The binder covers a face of a LytTR family transcriptional regulator from Chitinophaga, formed by several strands, their connecting loops and the start of a helix. The structures and binding outcomes here all come from computation, and none has been measured.

Target: MYEHILDKPILLPHKGNIYKPVILRDIIYAKVDGAYIVIKYVNGSTVPFELSMSRLQEMLPPTHFCRISRNYLVSITHIDFLEKNNHTITISKESLPLSENFRKEFYARYLLPV

Starting antibody Fv: VH: QVQLVQSGAEVQKPGASVKVSCKASGYDSAESPLNWVRQATGQGLEWMGWMYPDDGEAGYAQKFQGRVTLTRNTSISTAYMELTSLRSEDTAVYYCATAVVTSDPSDRIRYYWGQGTLVTVSS VL: DIQLTQSPSSLSASVGDSVTITCRASQGISIKLAWYQQRPGKVPEVLIYAADNLRSGVPSRFSGSGSGTDFTLTISSLQPEDVATYYCQKDSDQQWTFGQGTRLEIK

Folding the sequences together gives this model.
Amino acid sequence: MYEHILDKPILLPHKGNIYKPVILRDIIYAKVDGAYIVIKYVNGSTVPFELSMSRLQEMLPPTHFCRISRNYLVSITHIDFLEKNNHTITISKESLPLSENFRKEFYARYLLPV
Amino acid sequence: QVQLVQSGAEVQKPGASVKVSCKASGYDSAESPLNWVRQATGQGLEWMGWMYPDDGEAGYAQKFQGRVTLTRNTSISTAYMELTSLRSEDTAVYYCATAVVTSDPSDRIRYYWGQGTLVTVSS
Amino acid sequence: DIQLTQSPSSLSASVGDSVTITCRASQGISIKLAWYQQRPGKVPEVLIYAADNLRSGVPSRFSGSGSGTDFTLTISSLQPEDVATYYCQKDSDQQWTFGQGTRLEIK
């Protein structure tokens, strides 16, 4: 069940009536770039989509994907590490902020209290 | 249904400031920022920055960093561009604009521009 | 920052002619390019977005092509109302960048 969901392709609007398949396991993160969402894949490539971040967030399983700011939605399984004191997520060698409005949801869902 | 309506023309002296308003309605301001663009007479389009009206987060073109401030008043659905330390080369038409992602495959990205505000800087 | 360079800066053509305007990005921007028309005394209006998608209501004599760094706007069968300045614009890296414009005149 878990492996099946991540390996199932979804079709996302690339431009106009053109859709491209996206395999969820291959997603590192999605980034807002003006009117586009740019998905970064495990192979290092990036592809733009004509889709809002809110809409993409609705289509992805929240067990594996979380919005960490207005501009980033990340794959949880691809996070390298979290620096809790400065609210920073390192993913694919990039240092991304976990913005204030997104911290409560992220910590409640993925970080067990110690 | 998206509407961007700007304030009227302004005349200012060098060294003064100007504040142009843009009443913006009919779109999700958490998803799409307002952009500000200016155009001097007979010249091209020059981007100044963006601002999200929902929380006021803004980013600025390097050329304008320190001189431009983008703000809003959410109770009246109005955004503002304030430019300080005016010079004669700041004489231009100032536009607010946005690009909105839709679910319509024949029109996935729709662009909206205000009517423009002429700011004249003269001694 | 990514620069957009349009060519030519101006051109003059006759009604019925076909013209081509190019836009070159200093770095790859994939398909994230729009073409604008600005008629004299008017606000800029988008003709084409995502390099080749015609906005609803724009005449089919306008077409766009390209991806990466090299983009083209073609106007076939020019009409008198096509007198305008044309701009390319990228919406990439959270910035809007405009080409310097191409002034089109009808002789």

Numbering runs sequentially along each chain rather than by an antibody scheme. Binder residues are marked heavy or light, and unmarked residues belong to the target. Each mutant is built on the incumbent, the best design so far, and compared with it.

## Mutant 1

Heavy Glu31Asp with light Ile31Val/Lys32Phe leaves predicted binding about level, so the starting design stays. In CDR-H1, heavy Asp31 keeps the hydrogen bond to Ser54 and adds one to its backbone. In CDR-L1, the smaller light Val31 lets go of His14, Lys15 and Pro48, while light Phe32 gives up a salt bridge to Asp33 but still lies against Tyr36 and Pro48. Gains and losses may cancel.

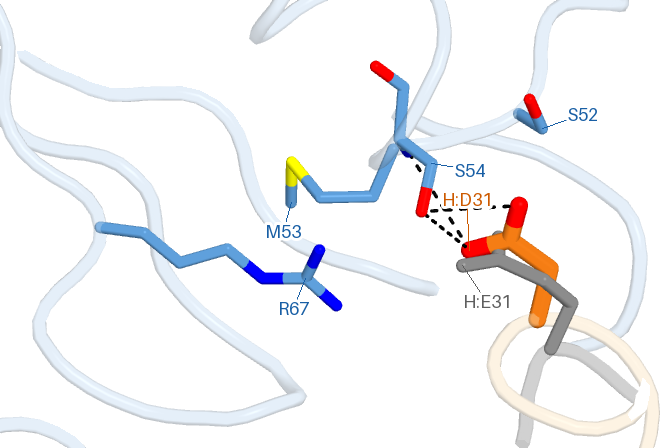
Heavy Glu31Asp near Ser54 and Arg67, with the old side chain gray, the new one orange and target residues blue. Throughout, dashed lines are the polar contacts of just the one model drawn; some don't hold up in repeat predictions, and the text doesn't count them.

## Mutant 2

Heavy Glu31Tyr/Tyr52Phe with light Ser92Asp is far inferior by the score. No reliable binding arrangement emerges, so explanations are tentative. A bulky ring replaces the acid that bonds to Ser54, heavy position 52 (CDR-H2) loses its hydroxyl beside Arg70, and light position 92 (CDR-L3) brings negative charge toward Asp33.

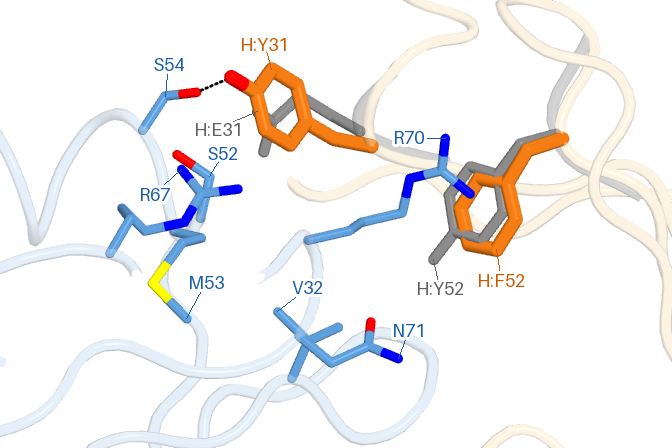
Heavy Glu31Tyr/Tyr52Phe with Ser54, Arg67 and Arg70.

## Mutant 3

Heavy Asp55Glu/Arg108Tyr with light Gln94His comes out behind in the prediction. The longer acid in CDR-H2 loses its salt bridge to Arg70, suggesting that geometry matters as well as charge. In CDR-H3, heavy Tyr108 retains the hydrogen bond to Tyr19 but not arginine's bond to the Gly16 backbone. Light His94 drops a backbone hydrogen bond to Asp33.

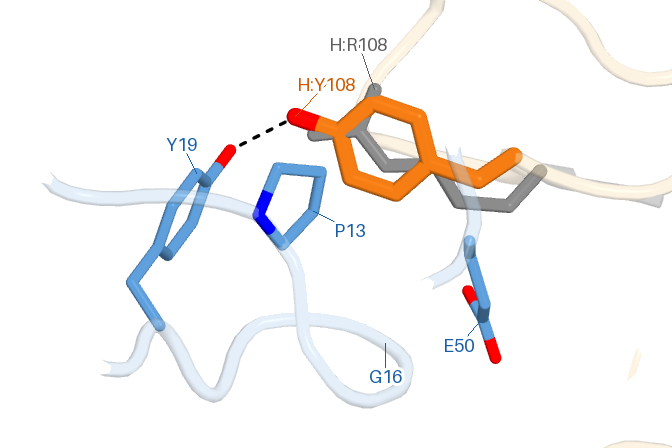
Heavy Arg108Tyr among Pro13, Gly16, Tyr19 and Glu50.

## Mutant 4

Heavy Ile109Ala with light Ser92Thr/Asp93Leu is expected to reduce affinity sharply. The complex cannot be modelled with confidence. Alanine presumably leaves a gap where the CDR-H3 isoleucine rests on Ala35, Tyr36 and Glu50, although the two CDR-L3 changes beside Asp33 could also contribute.

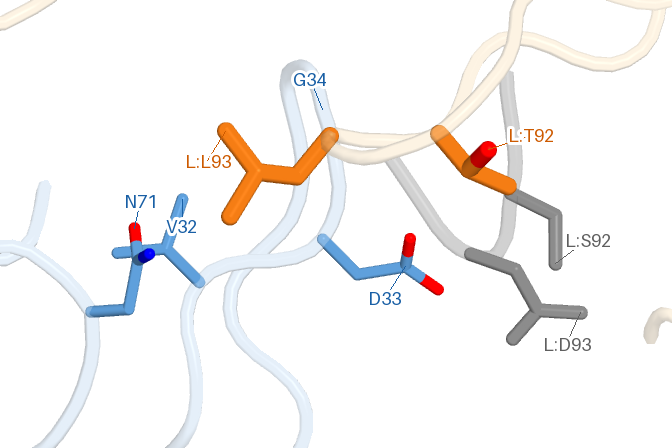
Light Ser92Thr/Asp93Leu near Asp33 and Gly34, overlaid on the incumbent's pose.

## Mutant 5

Heavy Glu31Asp/Ile109Val with light Asp52Tyr is predicted to impair binding. Heavy Asp31 again bonds to Ser54, making the other changes likelier causes. Heavy Val109, just one carbon smaller, keeps Glu50 but loses Ala35 and Tyr36. In CDR-L2, light Tyr52 only leans on Lys15, where aspartate forms a salt bridge.

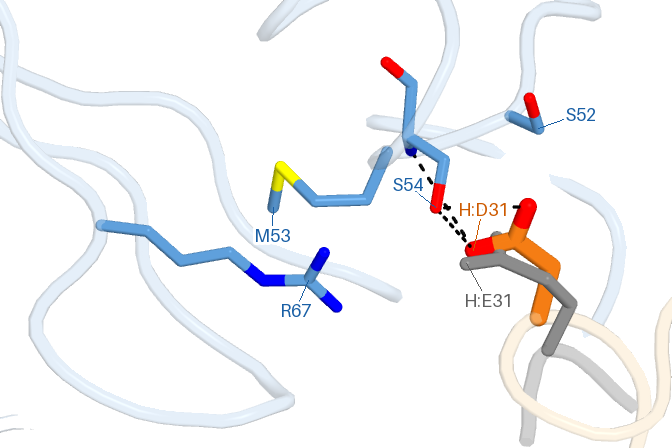
Heavy Glu31Asp with Ser52, Met53, Ser54 and Arg67.

## Mutant 6

With heavy Tyr52Glu/Arg108Trp and light Ser92Arg, the design is expected to be a much weaker binder. Its placement on the target is uncertain. Charge pairing with Arg70 and Asp33 looks plausible on paper, but the mutant removes the ring against Arg70 and puts a rigid indole where heavy Arg108 bonds to Gly16 and Tyr19.

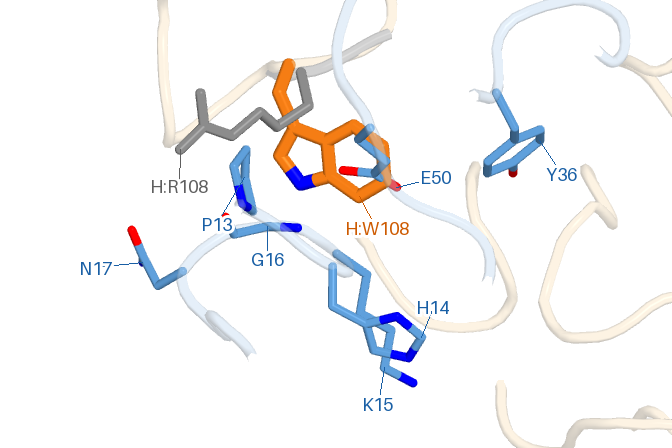
Heavy Arg108Trp near Pro13, Gly16 and Glu50, superimposed on the incumbent's pose.

## Mutant 7

Heavy Arg108Tyr/Ile109Tyr with light Ala50Tyr is inferior by the score. The binder shifts, perhaps to accommodate three new rings. Heavy Tyr108 leaves Pro13, Gly16 and Tyr19 for Ala35 and Tyr36, and heavy Tyr109 keeps only Ala35. Light Tyr50 (CDR-L2) also settles against Ala35 and Tyr36, while light Lys32 loses Tyr36.

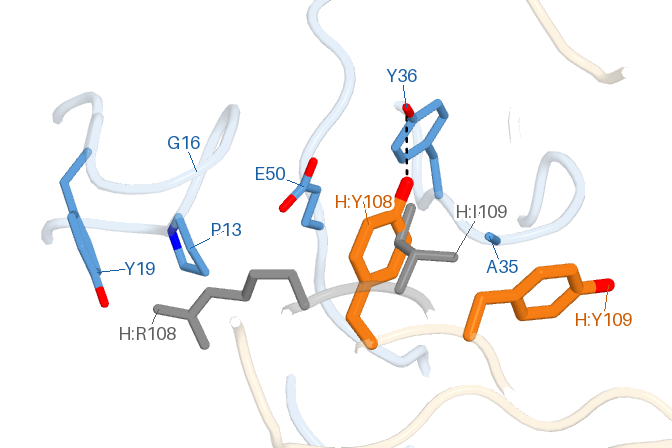
Heavy Arg108Tyr/Ile109Tyr with Gly16, Tyr19, Ala35, Tyr36 and Glu50.

## Mutant 8

Heavy Asp28Asn with light Lys32Phe/Asn53Tyr is predicted to improve binding, and becomes the incumbent. Light Phe32 again trades the Asp33 salt bridge for aromatic packing against Tyr36 and Pro48. Light Tyr53 (CDR-L2) covers Gly16, which asparagine only grazes, and glycine leaves backbone exposed for a flat ring. Heavy position 28 (CDR-H1) makes no lasting contact either way. The rings are the likelier source of the gain, though light Phe32 also appears in the neutral mutant 1.

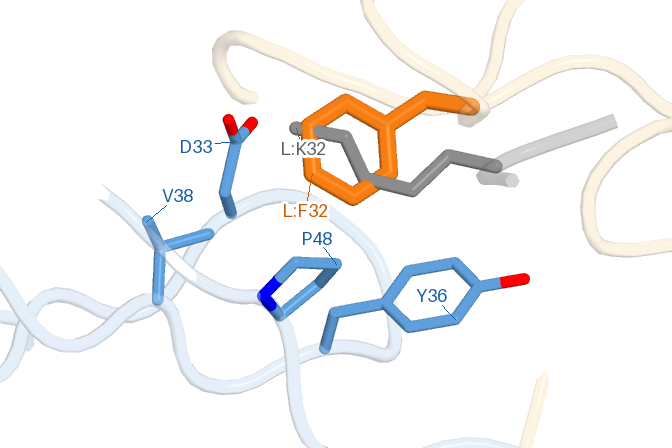
Light Lys32Phe beside Asp33, Tyr36, Val38 and Pro48.

## Mutant 9

Heavy Ser32Asn/Pro105Glu with light Ser92Thr roughly ties in the prediction and is not kept. Heavy Glu105 (CDR-H3) gains a hydrogen bond to Tyr19, light Thr92 meets Asp33, and heavy Asn32 (CDR-H1) stays clear of the target. Heavy Val101 slips off Ala35, which may offset the additions.

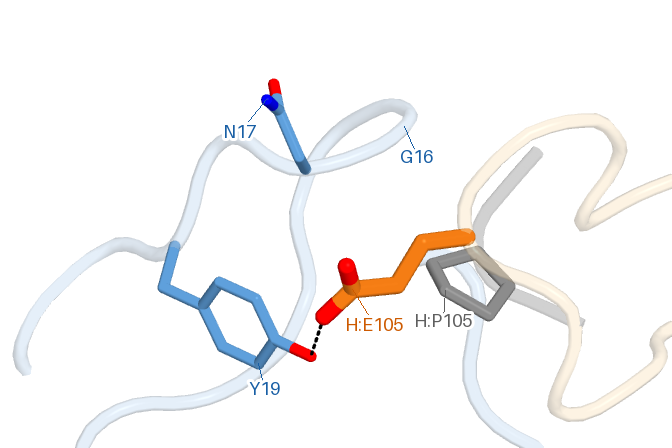
Heavy Pro105Glu with Gly16, Asn17 and Tyr19.

## Mutant 10

Heavy Glu57Arg with light Tyr53Phe/Asp93Arg falls far behind in the prediction. The clearest suspect is in CDR-H2, where a salt bridge to Arg70 becomes two neighbouring positive charges. Light Phe53 still covers Gly16 and also meets Lys15. Light Arg93 keeps its backbone bond to Asp33 but forms no salt bridge.

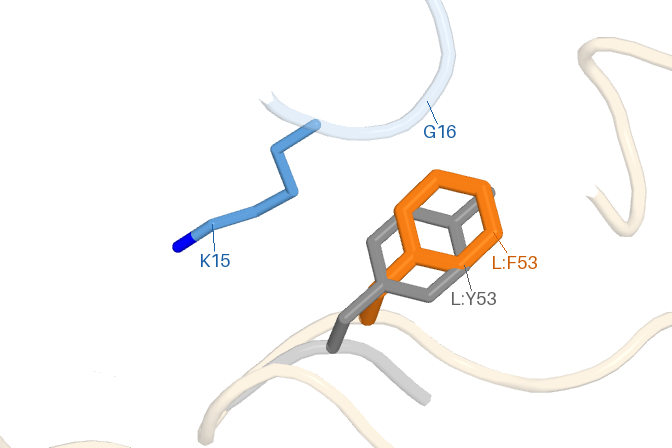
Light Tyr53Phe next to Lys15 and Gly16.

## Mutant 11

Heavy Pro53Ile/Ser103Asp with light Gln94Pro is expected to enhance affinity, and takes over as incumbent. None of the new side chains, in CDR-H2, CDR-H3 and CDR-L3 respectively, touches the target consistently, so the effect is probably indirect. Proline may stiffen CDR-L3, where neighbouring light Asp93 now presses against Asp33 and bonds to the Gly34 backbone. Heavy Asp54 loses its salt bridge to Arg70, which suggests that this one is dispensable.

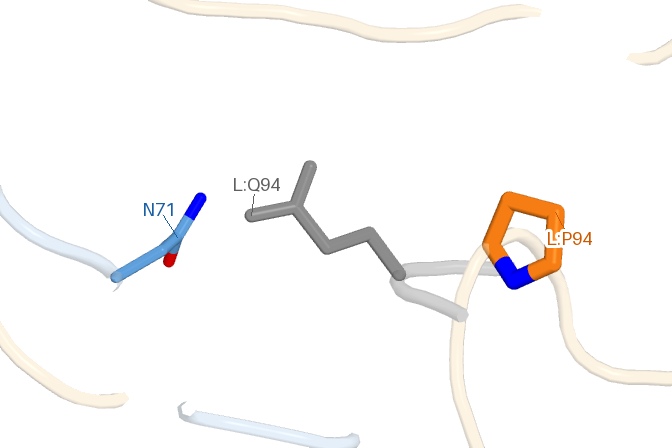
Light Gln94Pro with Asn71.

## Mutant 12

Heavy Pro105Glu/Arg108Pro with light Asp93Gln is predicted to impair binding severely. Proline cannot donate hydrogen bonds, and heavy position 108 loses those to Gly16 and Tyr19, along with its Pro13 contact. Heavy Glu105 picks up Tyr19, apparently without compensating. Light Gln93 also loses the Gly34 bond.

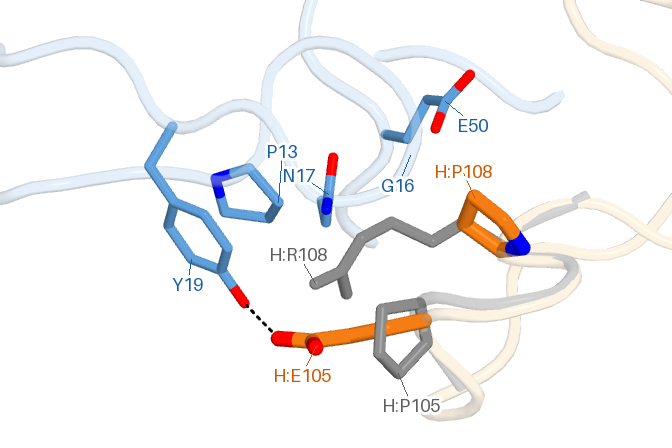
Heavy Pro105Glu/Arg108Pro with Pro13, Gly16, Tyr19 and Glu50.

## Mutant 13

Light Tyr53Trp/Asp91Ile/Asp93Leu is expected to be a weaker binder. Light Trp53 covers the same Lys15 and Gly16 as tyrosine, and light Ile91 (CDR-L3) gains Tyr36. Light Leu93 removes a like-charge pairing with Asp33 but forfeits the Gly34 hydrogen bond, and light Ala50 loses its backbone bonds to Lys15 and Tyr36. The added hydrophobic contact seems a poor exchange.

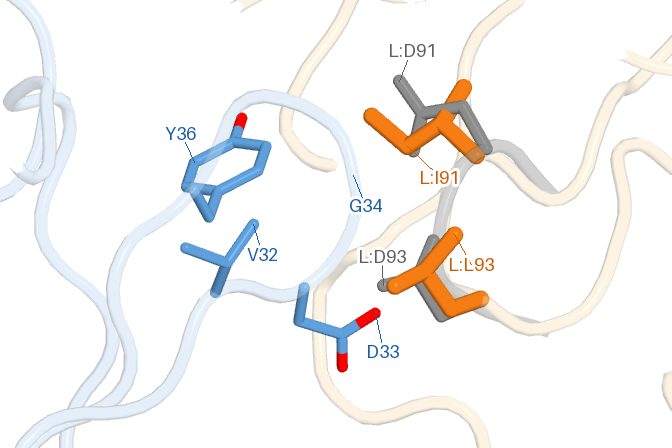
Light Asp91Ile/Asp93Leu near Asp33, Gly34 and Tyr36.

## Mutant 14

Heavy Tyr52Met with light Ile31Arg/Ser92Asp is markedly inferior by the score. Heavy Met52 still touches Arg70, but heavy Ala30 loses its backbone bond there. Light Arg31 abandons Pro48 for the similarly charged Lys15, and light Asp92 sets another acid against Asp33, while light Asp93 loses its Gly34 bond. Any of these could contribute.

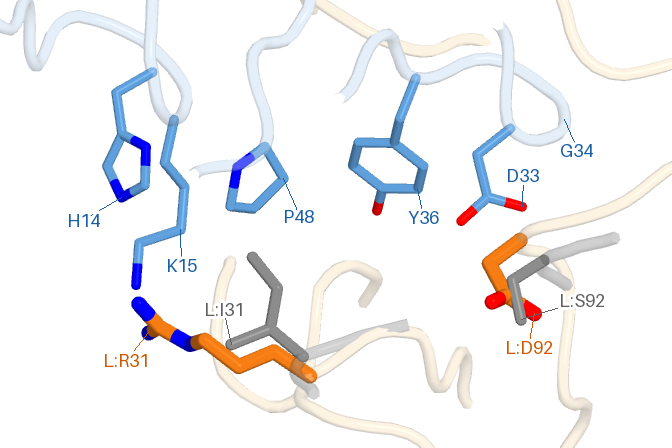
Light Ile31Arg/Ser92Asp with Lys15, Asp33 and Pro48.

## Mutant 15

Light Ala50Tyr/Asp52Asn/Asp93Glu is expected to reduce affinity greatly. Light Tyr50 reaches His14, Pro48 and Glu50 but gives up alanine's backbone bonds to Lys15 and Tyr36. Light Asn52 reduces the Lys15 salt bridge to a hydrogen bond, while light Glu93 keeps aspartate's hydrogen bonds. The CDR-L2 changes therefore look more suspect, despite the broader contact.

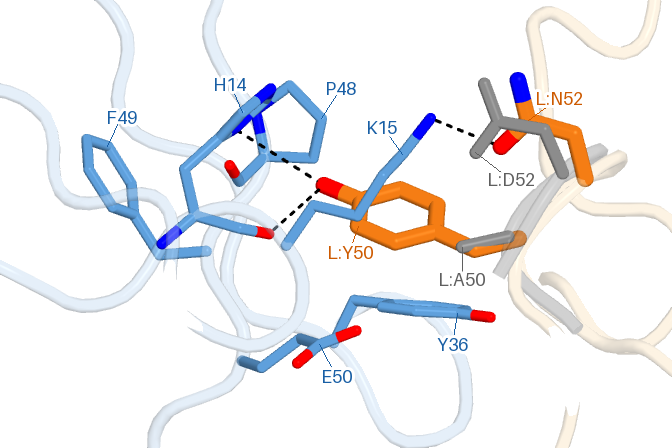
Light Ala50Tyr/Asp52Asn among His14, Lys15, Tyr36, Pro48 and Glu50.

## What the target wants

Mutant 11 is the best overall, carrying heavy Asp28Asn/Pro53Ile/Ser103Asp and light Lys32Phe/Asn53Tyr/Gln94Pro. It comes out far ahead of the start in the prediction, with a confidently modelled interface.

Final design: VH: QVQLVQSGAEVQKPGASVKVSCKASGYNSAESPLNWVRQATGQGLEWMGWMYIDDGEAGYAQKFQGRVTLTRNTSISTAYMELTSLRSEDTAVYYCATAVVTDDPSDRIRYYWGQGTLVTVSS VL: DIQLTQSPSSLSASVGDSVTITCRASQGISIFLAWYQQRPGKVPEVLIYAADYLRSGVPSRFSGSGSGTDFTLTISSLQPEDVATYYCQKDSDPQWTFGQGTRLEIK

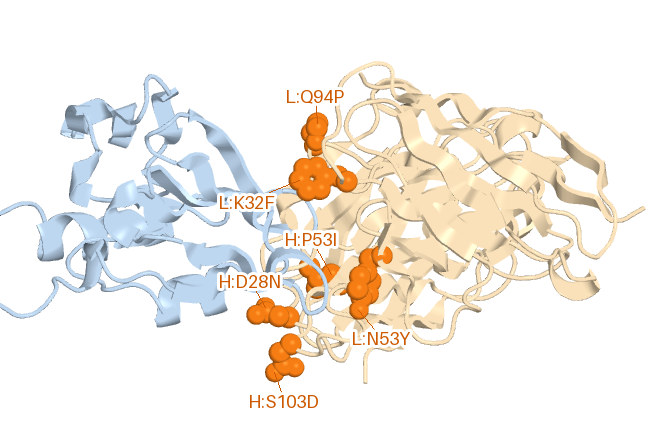
The final complex, with the target pale blue, the binder pale orange and side chains that differ from the start as orange spheres.

No change is tested alone, so each preference is an inference. Around Arg70, the predictions favor heavy Tyr52 flanked by the acids heavy Asp55 and Glu57. At heavy 31, either glutamate or aspartate suits Ser54. In CDR-H3, they favor heavy Arg108 for hydrogen bonds to Gly16 and Tyr19, and the branched hydrophobes heavy Val101 and Ile109 against Ala35.

On the light chain, they favor Phe32 over Tyr36, Val38 and Pro48, and Tyr53 over Lys15 and Gly16. Light Ala50 is best left small and light Asp52 acidic, for pairing with Lys15. Light Asp93, next to light Pro94, is worth keeping despite the nearby Asp33, since every mutant replacing it falls behind.

The predictions argue against positive charge facing Arg70, an acid at light 92, replacing heavy Tyr52 or Arg108, resizing heavy Ile109, and adding bulk at the expense of existing hydrogen bonds.